Student: The target is a DUF2849 domain-containing protein from Alphaproteobacteria: MKVITANRLLDGDVVWLGAGNAWVERITMAEVFEGKDAVAGALATGAAAEKNQEVVGVYDTDVTLENGVITPKRLREKIRAAGPTTHPNLGKQAQAVSA

The starting binder is a nanobody, numbered sequentially along its chain: EVQLLESGGGEVQPGGSLRLSCAASGFTFSSSPMSWYRQAPGKQREWVSTIFTSGVTRYAESVKGRFTISRDNAKNTLYLQMSSLRAEDTAVYYCATYDPFGTYYYYEEPAYWGQGTLVTVKP

Predicted structure:
Amino acid sequence: MKVITANRLLDGDVVWLGAGNAWVERITMAEVFEGKDAVAGALATGAAAEKNQEVVGVYDTDVTLENGVITPKRLREKIRAAGPTTHPNLGKQAQAVSA
Amino acid sequence: EVQLLESGGGEVQPGGSLRLSCAASGFTFSSSPMSWYRQAPGKQREWVSTIFTSGVTRYAESVKGRFTISRDNAKNTLYLQMSSLRAEDTAVYYCATYDPFGTYYYYEEPAYWGQGTLVTVKP
Repeated sequence: MKVITANRLLDGDVVWLGAGNAWVERITMAEVFEGKDAVAGALATGAAAEKNQEVVGVYDTDVTLENGVITPKRLREKIRAAGPTTHPNLGKQAQAVSA
Repeated sequence: EVQLLESGGGEVQPGGSLRLSCAASGFTFSSSPMSWYRQAPGKQREWVSTIFTSGVTRYAESVKGRFTISRDNAKNTLYLQMSSLRAEDTAVYYCATYDPFGTYYYYEEPAYWGQGTLVTVKP
């Protein structure tokens, strides 16, 4: 199971490819792709967005569901999903700490 | 205001079938992953199934092959088709969604929940 991630060009925020080719700021709203053809199509969508200067650094990463929650398999991707944002009221890391 | 309203629960014999529905409003349903959870008496709430906006589905091992999650974006409705029901499937079933607005949210649980619908599988 994979999600597509990048950084938004405008503000550098970590984003994921969501429904309707929209880039979302929460991994929980990311579109999930399964199978080689679906992932290849999603990467092509990301490449087009990169070419249009919407995002940079497009790649896919492995995820699983942990108690129904999208969770990256790799630690660096978990940190990236919980990392800071340029919008203080949307800080992913601050939201996790407030628990 | 987010509202999630489950229906379709009831009493059924072992091996029987039920279809649960969840009517959703107050957010963009078609852009949101949707989940079912359940809570049996005296137990913690557990994840049952998730459907993503891409159509990818995932199931808890205990229900795999017996339950089918689906959605109708035109009707803003989430479904759970349950078949081959067993006594251990007796629980209150909840419709849930994560963080459709990007507010404060924990990765480990959905932000919004319905009131639940009771499914009882008679011995």

How does it sit?

Tutor: The structures and binding effects here are all computed, so however reasonable they seem, none is a measurement. In the binder's CDR2, Phe52 rests against target Val32, Leu65 and Ile70, Ser54 hydrogen-bonds to target Glu31 and Val32, and Arg58 pairs with target Glu34. Framework residues Tyr37 and Trp47, with Tyr98 of CDR3, hold the target loop around Asn67 and Gly68. Pro33 of CDR1 meets target Met29, while Asp99 and Gly102 of CDR3 engage target Arg26.

Student: What happens in the opening round, with S54H/D99L?

Tutor: The pair is predicted to be deleterious. Binder Ser54 supplies hydrogen bonds and Asp99 a salt bridge to target Arg26, which leucine cannot form. The variant has no reliable placement, so neither edit can be singled out, and the start remains the running best.

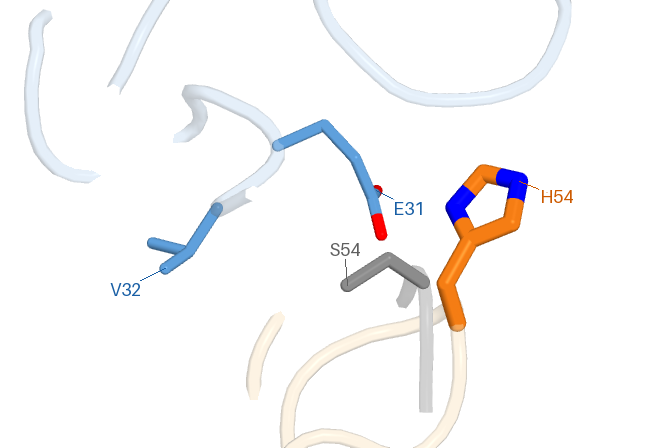
S54H beside target Glu31 and Val32, with the old side chain gray, the new one orange and target residues blue. Only one of the repeated predictions is pictured each time, with dashes for its possible hydrogen bonds; the text goes by what most predictions agree on, which may be fewer bonds.

Student: And S32L/Y106W?

Tutor: That is predicted to be neutral, and is not kept. Binder Leu32 settles against target Met29, and Trp106 reaches target Thr71, Pro72, Lys78, Ala81 and Ala82, whereas the old residues only graze the target. But the pose shifts, and binder Pro33, Phe52 and Thr53 lose their packing on target Met29, Ile70 and Ala19, respectively. The gains and losses may cancel.

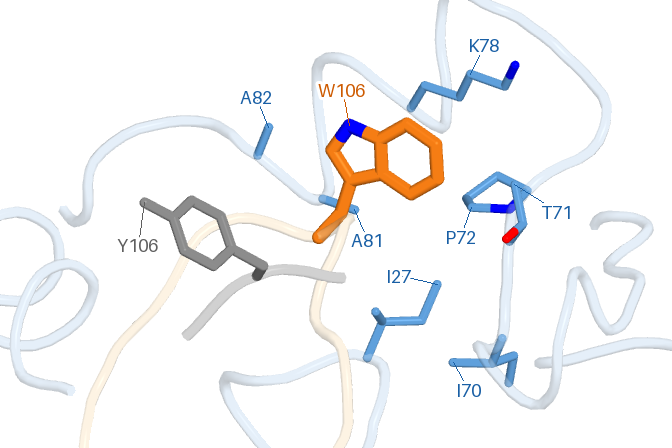
Y106W near target Thr71, Pro72, Lys78 and Ala82, with the old binder laid onto the new pose.

Student: What about S54Y/R58L?

Tutor: A large loss is predicted, with no dependable pose. Binder Arg58 lies against target Met1 and Leu65 and pairs with Glu34; leucine retains hydrophobic character but no charge. Tyrosine may also be too bulky for Ser54's place. Either edit could be responsible.

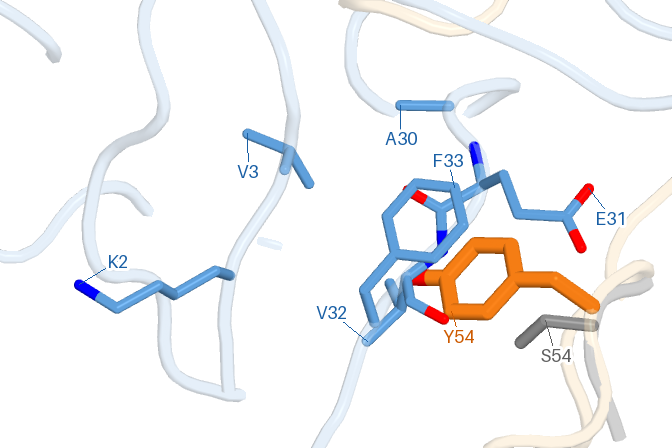
S54Y laid onto the earlier pose, near target Glu31, Val32 and Phe33.

Student: How does Y104G/Y105T fare?

Tutor: The modelled interaction gets much stronger, and this becomes the running best. Both binder tyrosines only brush the target around Gln95. Afterwards, Gly104 makes a backbone hydrogen bond to target Arg26, while Thr105 has no lasting contact. Shedding two rings may let CDR3 approach Arg26 more easily, though the credit belongs to the pair.

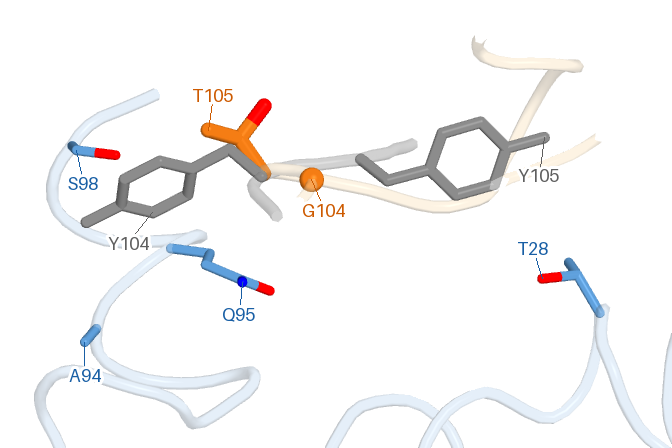
Y104G and Y105T with target Thr28, Ala94, Gln95 and Ser98.

Student: On that background, what does S31I/P100I do?

Tutor: It is predicted to impair binding severely. Binder Ile31 packs against target Ala19 and Ile100 against target Met29, both closer contacts than before, so the contacts don't explain the loss. Perhaps Pro100's rigid ring helps shape CDR3, but this round cannot isolate that.

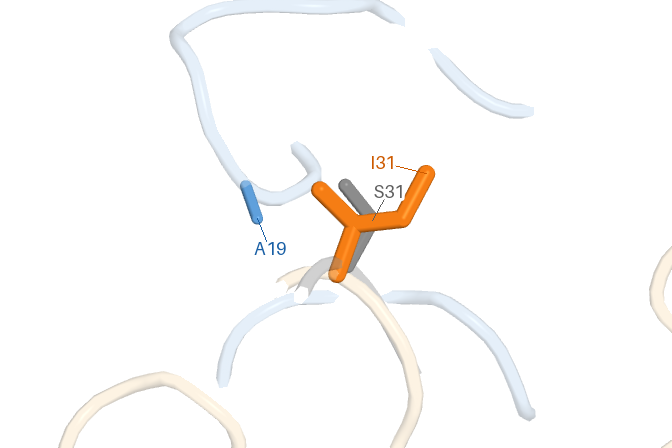
S31I beside target Ala19.

Student: What comes of V56N?

Tutor: A large predicted loss. Binder Val56 leans on target Val32 and Glu34, and the asparagine variant cannot be placed with confidence. The two side chains are similar in size, so the likely cost is putting a polar amide where a nonpolar surface fits.

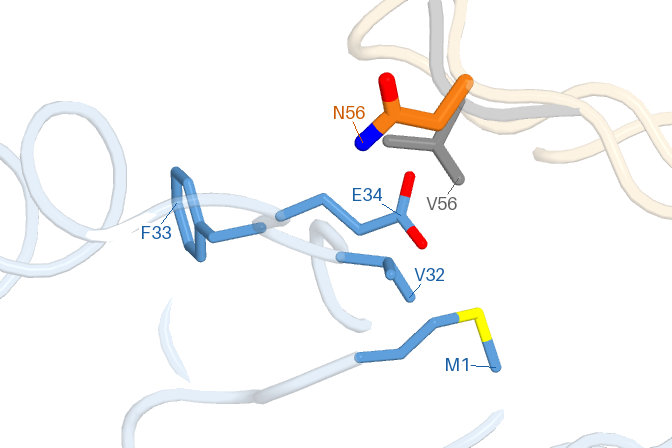
V56N laid onto the earlier pose, near target Met1, Val32, Phe33 and Glu34.

Student: And Y98K?

Tutor: This is predicted to be strongly deleterious. Binder Tyr98 lies against target Thr28 and Gly68 and hydrogen-bonds to the Gly68 backbone. No trustworthy pose emerges with lysine, whose flexible, charged chain presumably cannot replace a flat ring tipped with a hydroxyl.

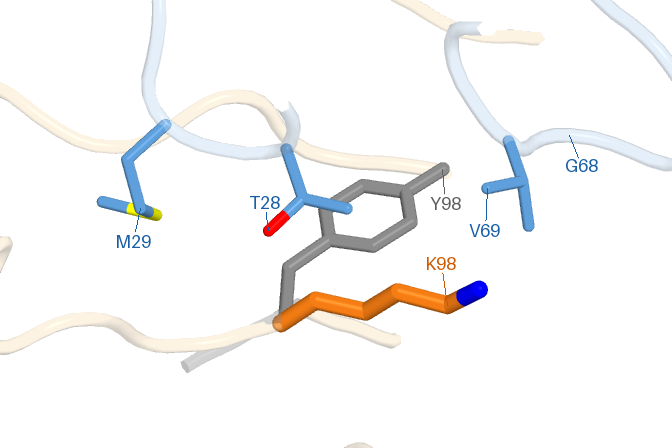
Y98K laid onto the earlier pose, near target Thr28, Met29, Gly68 and Val69.

Student: What does the round with D99N show?

Tutor: It is predicted to improve binding, and is carried forward. In the running best, binder Asp99 no longer has its starting salt bridge and only skims target Arg26 and Met29. Asn99 packs against Arg26 and makes a backbone hydrogen bond to it. The binder's Phe101 backbone also bonds to Arg26, Pro100 meets target Met29, and Tyr107 meets target Lys78, although Tyr98 loses its packing on target Gly68. The neutral amide seems to let the whole loop settle better.

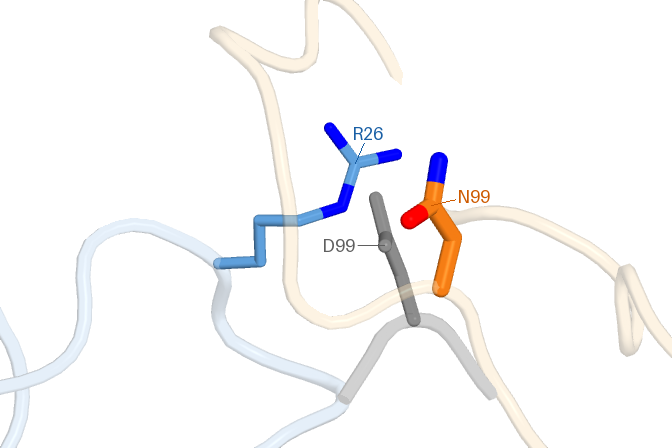
D99N beside target Arg26.

Student: How about T103S/E109P?

Tutor: There is a predicted gain, giving a new running best. The contacts offer little explanation: binder Thr103 packs against target Thr85, Ser103 merely grazes target Arg26, and binder Tyr107 loses target Lys78. Position 109 hardly touches target Val69 either way. Proline might steady the loop, but the two edits are not separated.

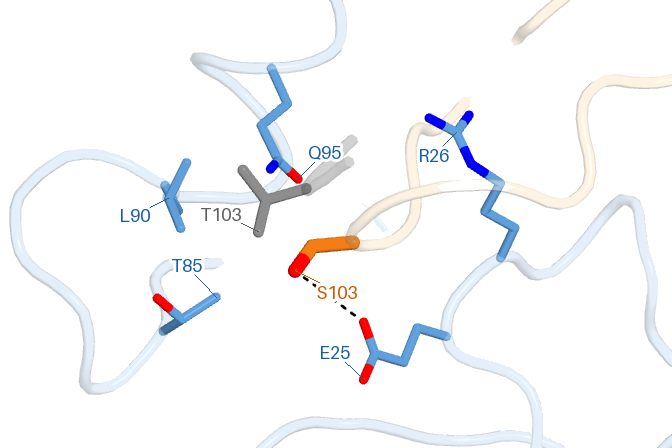
T103S with target Glu25, Arg26 and Thr85.

Student: What follows from E108T?

Tutor: The modelled interaction gets much weaker. Binder Glu108 forms a salt bridge with target Arg26 in the running best, whereas Thr108 only brushes target Thr28 and Val69. Threonine is shorter and uncharged, so this single edit suggests that the charge pair matters a great deal.

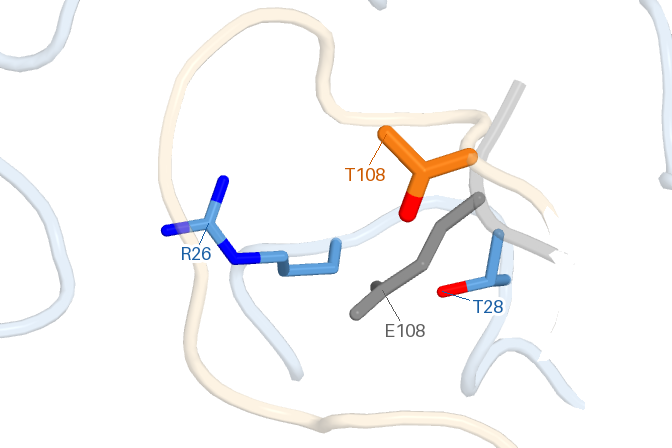
E108T near target Arg26 and Thr28.

Student: And S32R/S54D?

Tutor: Binding is predicted to suffer badly, and the pose is uncertain. Binder Ser32 has little contact to lose, but Ser54 sits against target Glu31 and bonds to the backbone of target Val32. Aspartate could repel Glu31, and the long arginine may add trouble of its own.

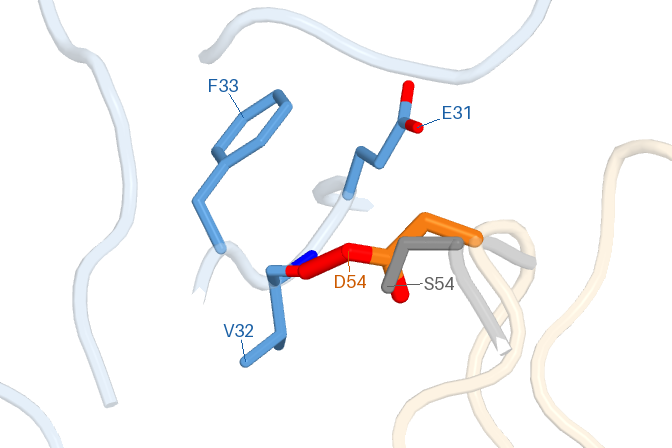
S54D beside target Glu31, Val32 and Phe33.

Student: What is the result of E108R/P109S?

Tutor: A large loss is predicted. Binder Arg108 gives up the salt bridge to target Arg26 and scarcely reaches target Val69, while position 109 stays marginal. Replacing Arg26's partner with a like charge is a plausible cause, though removing the proline may contribute.

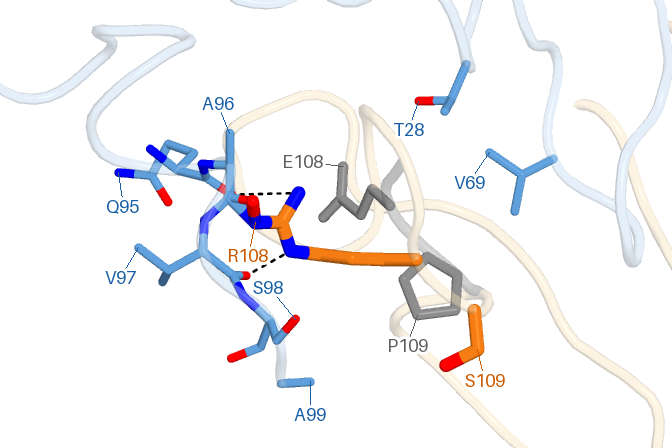
E108R and P109S with target Thr28, Val69 and the stretch from Gln95 to Ala99.

Student: How does N99D/E108T do?

Tutor: It is predicted to be deleterious. Both binder positions loosen their hold on target Arg26: Asn99's packing fades and Glu108's salt bridge disappears. The loss is milder than with E108T alone. Aspartate might restore some nearby negative charge, but the contacts don't establish why.

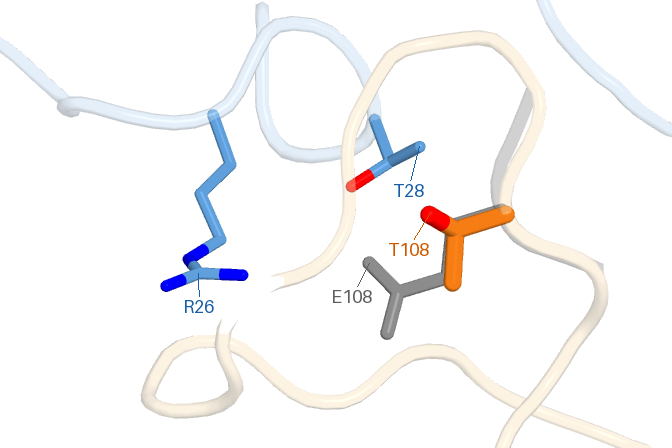
E108T with target Arg26 and Thr28.

Student: And T105H?

Tutor: The prediction is essentially unchanged, so Thr105 stays. This binder residue only skims target Glu25, and histidine only skims target Arg26. Neither appears to contribute much to the interface.

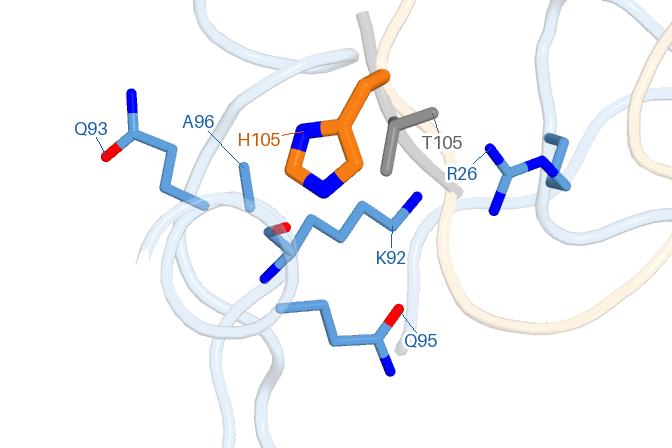
T105H near target Arg26, Lys92 and Gln95.

Student: What about F52L/E108K?

Tutor: Together they are predicted to impair binding greatly, leaving no convincing pose. Leucine may not cover target Val32, Leu65 and Ile70 as binder Phe52 does, and lysine puts a positive charge where target Arg26 has an acidic partner. Since replacing Glu108 alone can be so costly, Phe52's share is unknown.

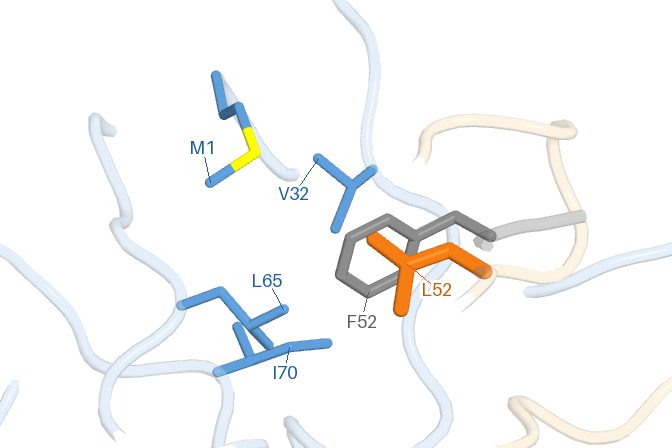
F52L among target Met1, Val32, Leu65 and Ile70.

Student: What happens with Y98K/E108W?

Tutor: The modelled interaction weakens sharply, and the binder cannot be reliably positioned. It loses the tyrosine that engages target Thr28 and Gly68, along with the acid that pairs with target Arg26. Y98K is already a large predicted loss alone, and tryptophan offers no evident rescue.

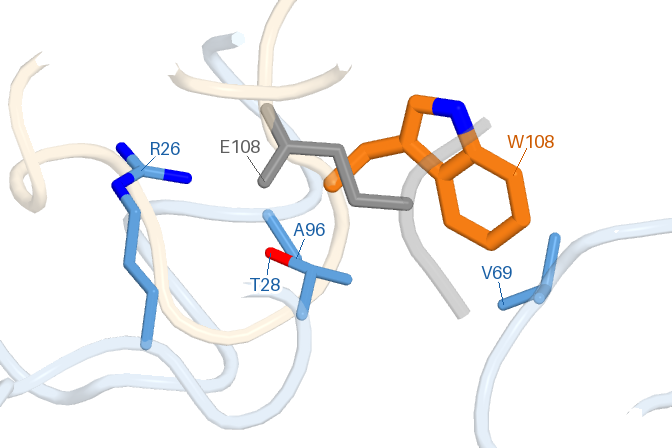
E108W laid onto the earlier pose, near target Arg26, Thr28 and Val69.

Student: How does the S32M round turn out?

Tutor: It gives a predicted loss. Binder Met32 packs against target Met29, which serine hardly reaches, and binder Tyr107 regains target Lys78. However, binder Pro33 and Pro100 both lose Met29, and Phe52 loses target Ile70. The earlier Leu32 variant shows similar losses at Pro33 and Phe52, possibly offset by Trp106. A larger residue here seems to displace existing contacts.

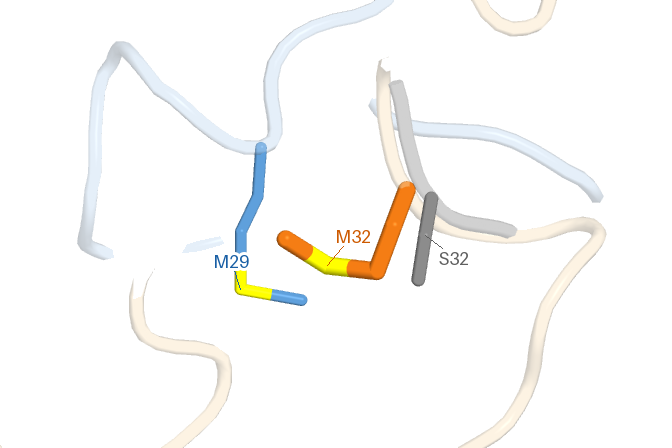
S32M beside target Met29.

Student: And F52L/G104E?

Tutor: This pair is predicted to be highly deleterious, with no secure pose. It shrinks the binder's ring over target Val32, Leu65 and Ile70 to a leucine. It also adds bulk and charge at Gly104, which passes lightly by target Glu25, Arg26, Ala81 and Lys92. Poorer packing, a constrained loop or both could be at work.

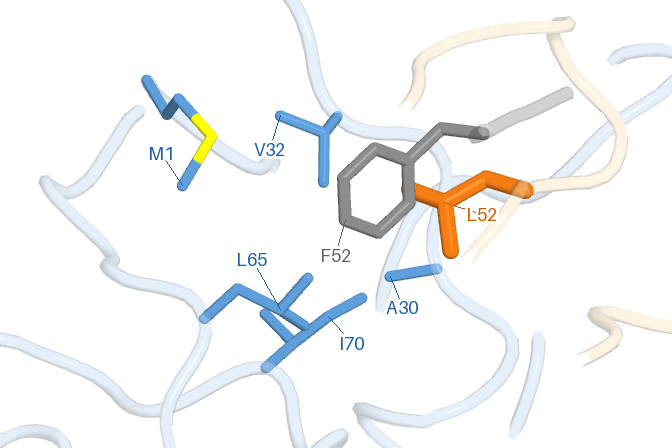
F52L with target Val32, Leu65 and Ile70.

Student: What does S54N/E108Q do?

Tutor: The modelled interaction gets weaker. Binder Asn54 preserves serine's contacts with target Glu31 and Val32, while Gln108 trades the salt bridge to target Arg26 for a hydrogen bond. The missing charge is the likelier cause, and the remaining bond may explain why the loss is smaller than with E108T alone.

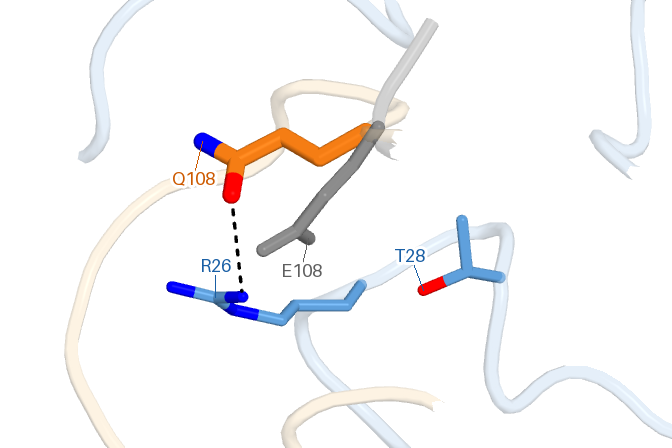
E108Q near target Arg26 and Thr28.

Student: Which design ranks best overall?

Tutor: The one carrying D99N/T103S/Y104G/Y105T/E109P, a large predicted gain over the start with a confidently modelled interface: EVQLLESGGGEVQPGGSLRLSCAASGFTFSSSPMSWYRQAPGKQREWVSTIFTSGVTRYAESVKGRFTISRDNAKNTLYLQMSSLRAEDTAVYYCATYNPFGSGTYYEPPAYWGQGTLVTVKP

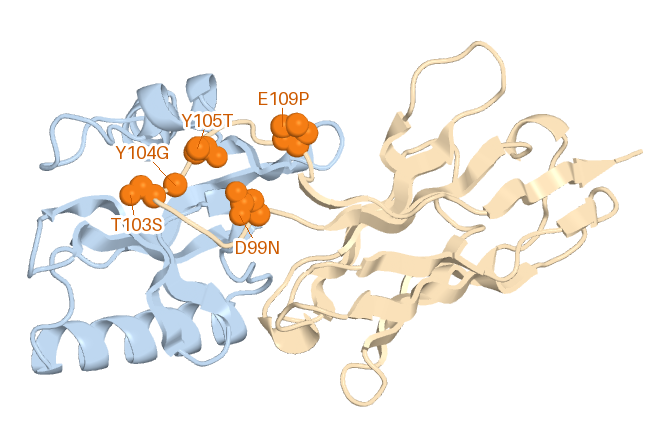
The whole final complex, with the target pale blue, the binder pale orange and side chains that differ from the start as orange spheres.

Student: So what does this target want from a binder?

Tutor: The predictions favor nonpolar cover for target Val32, Leu65 and Ile70, supplied by binder Phe52 with Trp47, Thr50 and Val56. Around that patch they favor a small polar residue at binder position 54, Arg58 opposite target Glu34, and Tyr37 and Tyr98 bonding to the target backbone at Asn67 and Gly68. Binder Pro33 and Pro100 cover target Met29.

In CDR3, they favor surrounding target Arg26 with an acid at 108, a neutral amide at 99 and the backbone of Phe101. Glycine at 104 with threonine at 105 is preferred to two tyrosines, while binder Tyr106 rests on target Lys78 and Ala82, and Tyr107 on target Thr71.

They argue against removing the charge at binder position 108, or placing asparagine at 56, lysine at 98 or methionine at 32. Paired edits also caution, less directly, against shrinking Phe52 or putting a ring or an acid at 54. An added contact is not enough for a predicted gain, especially when it unsettles those already in place.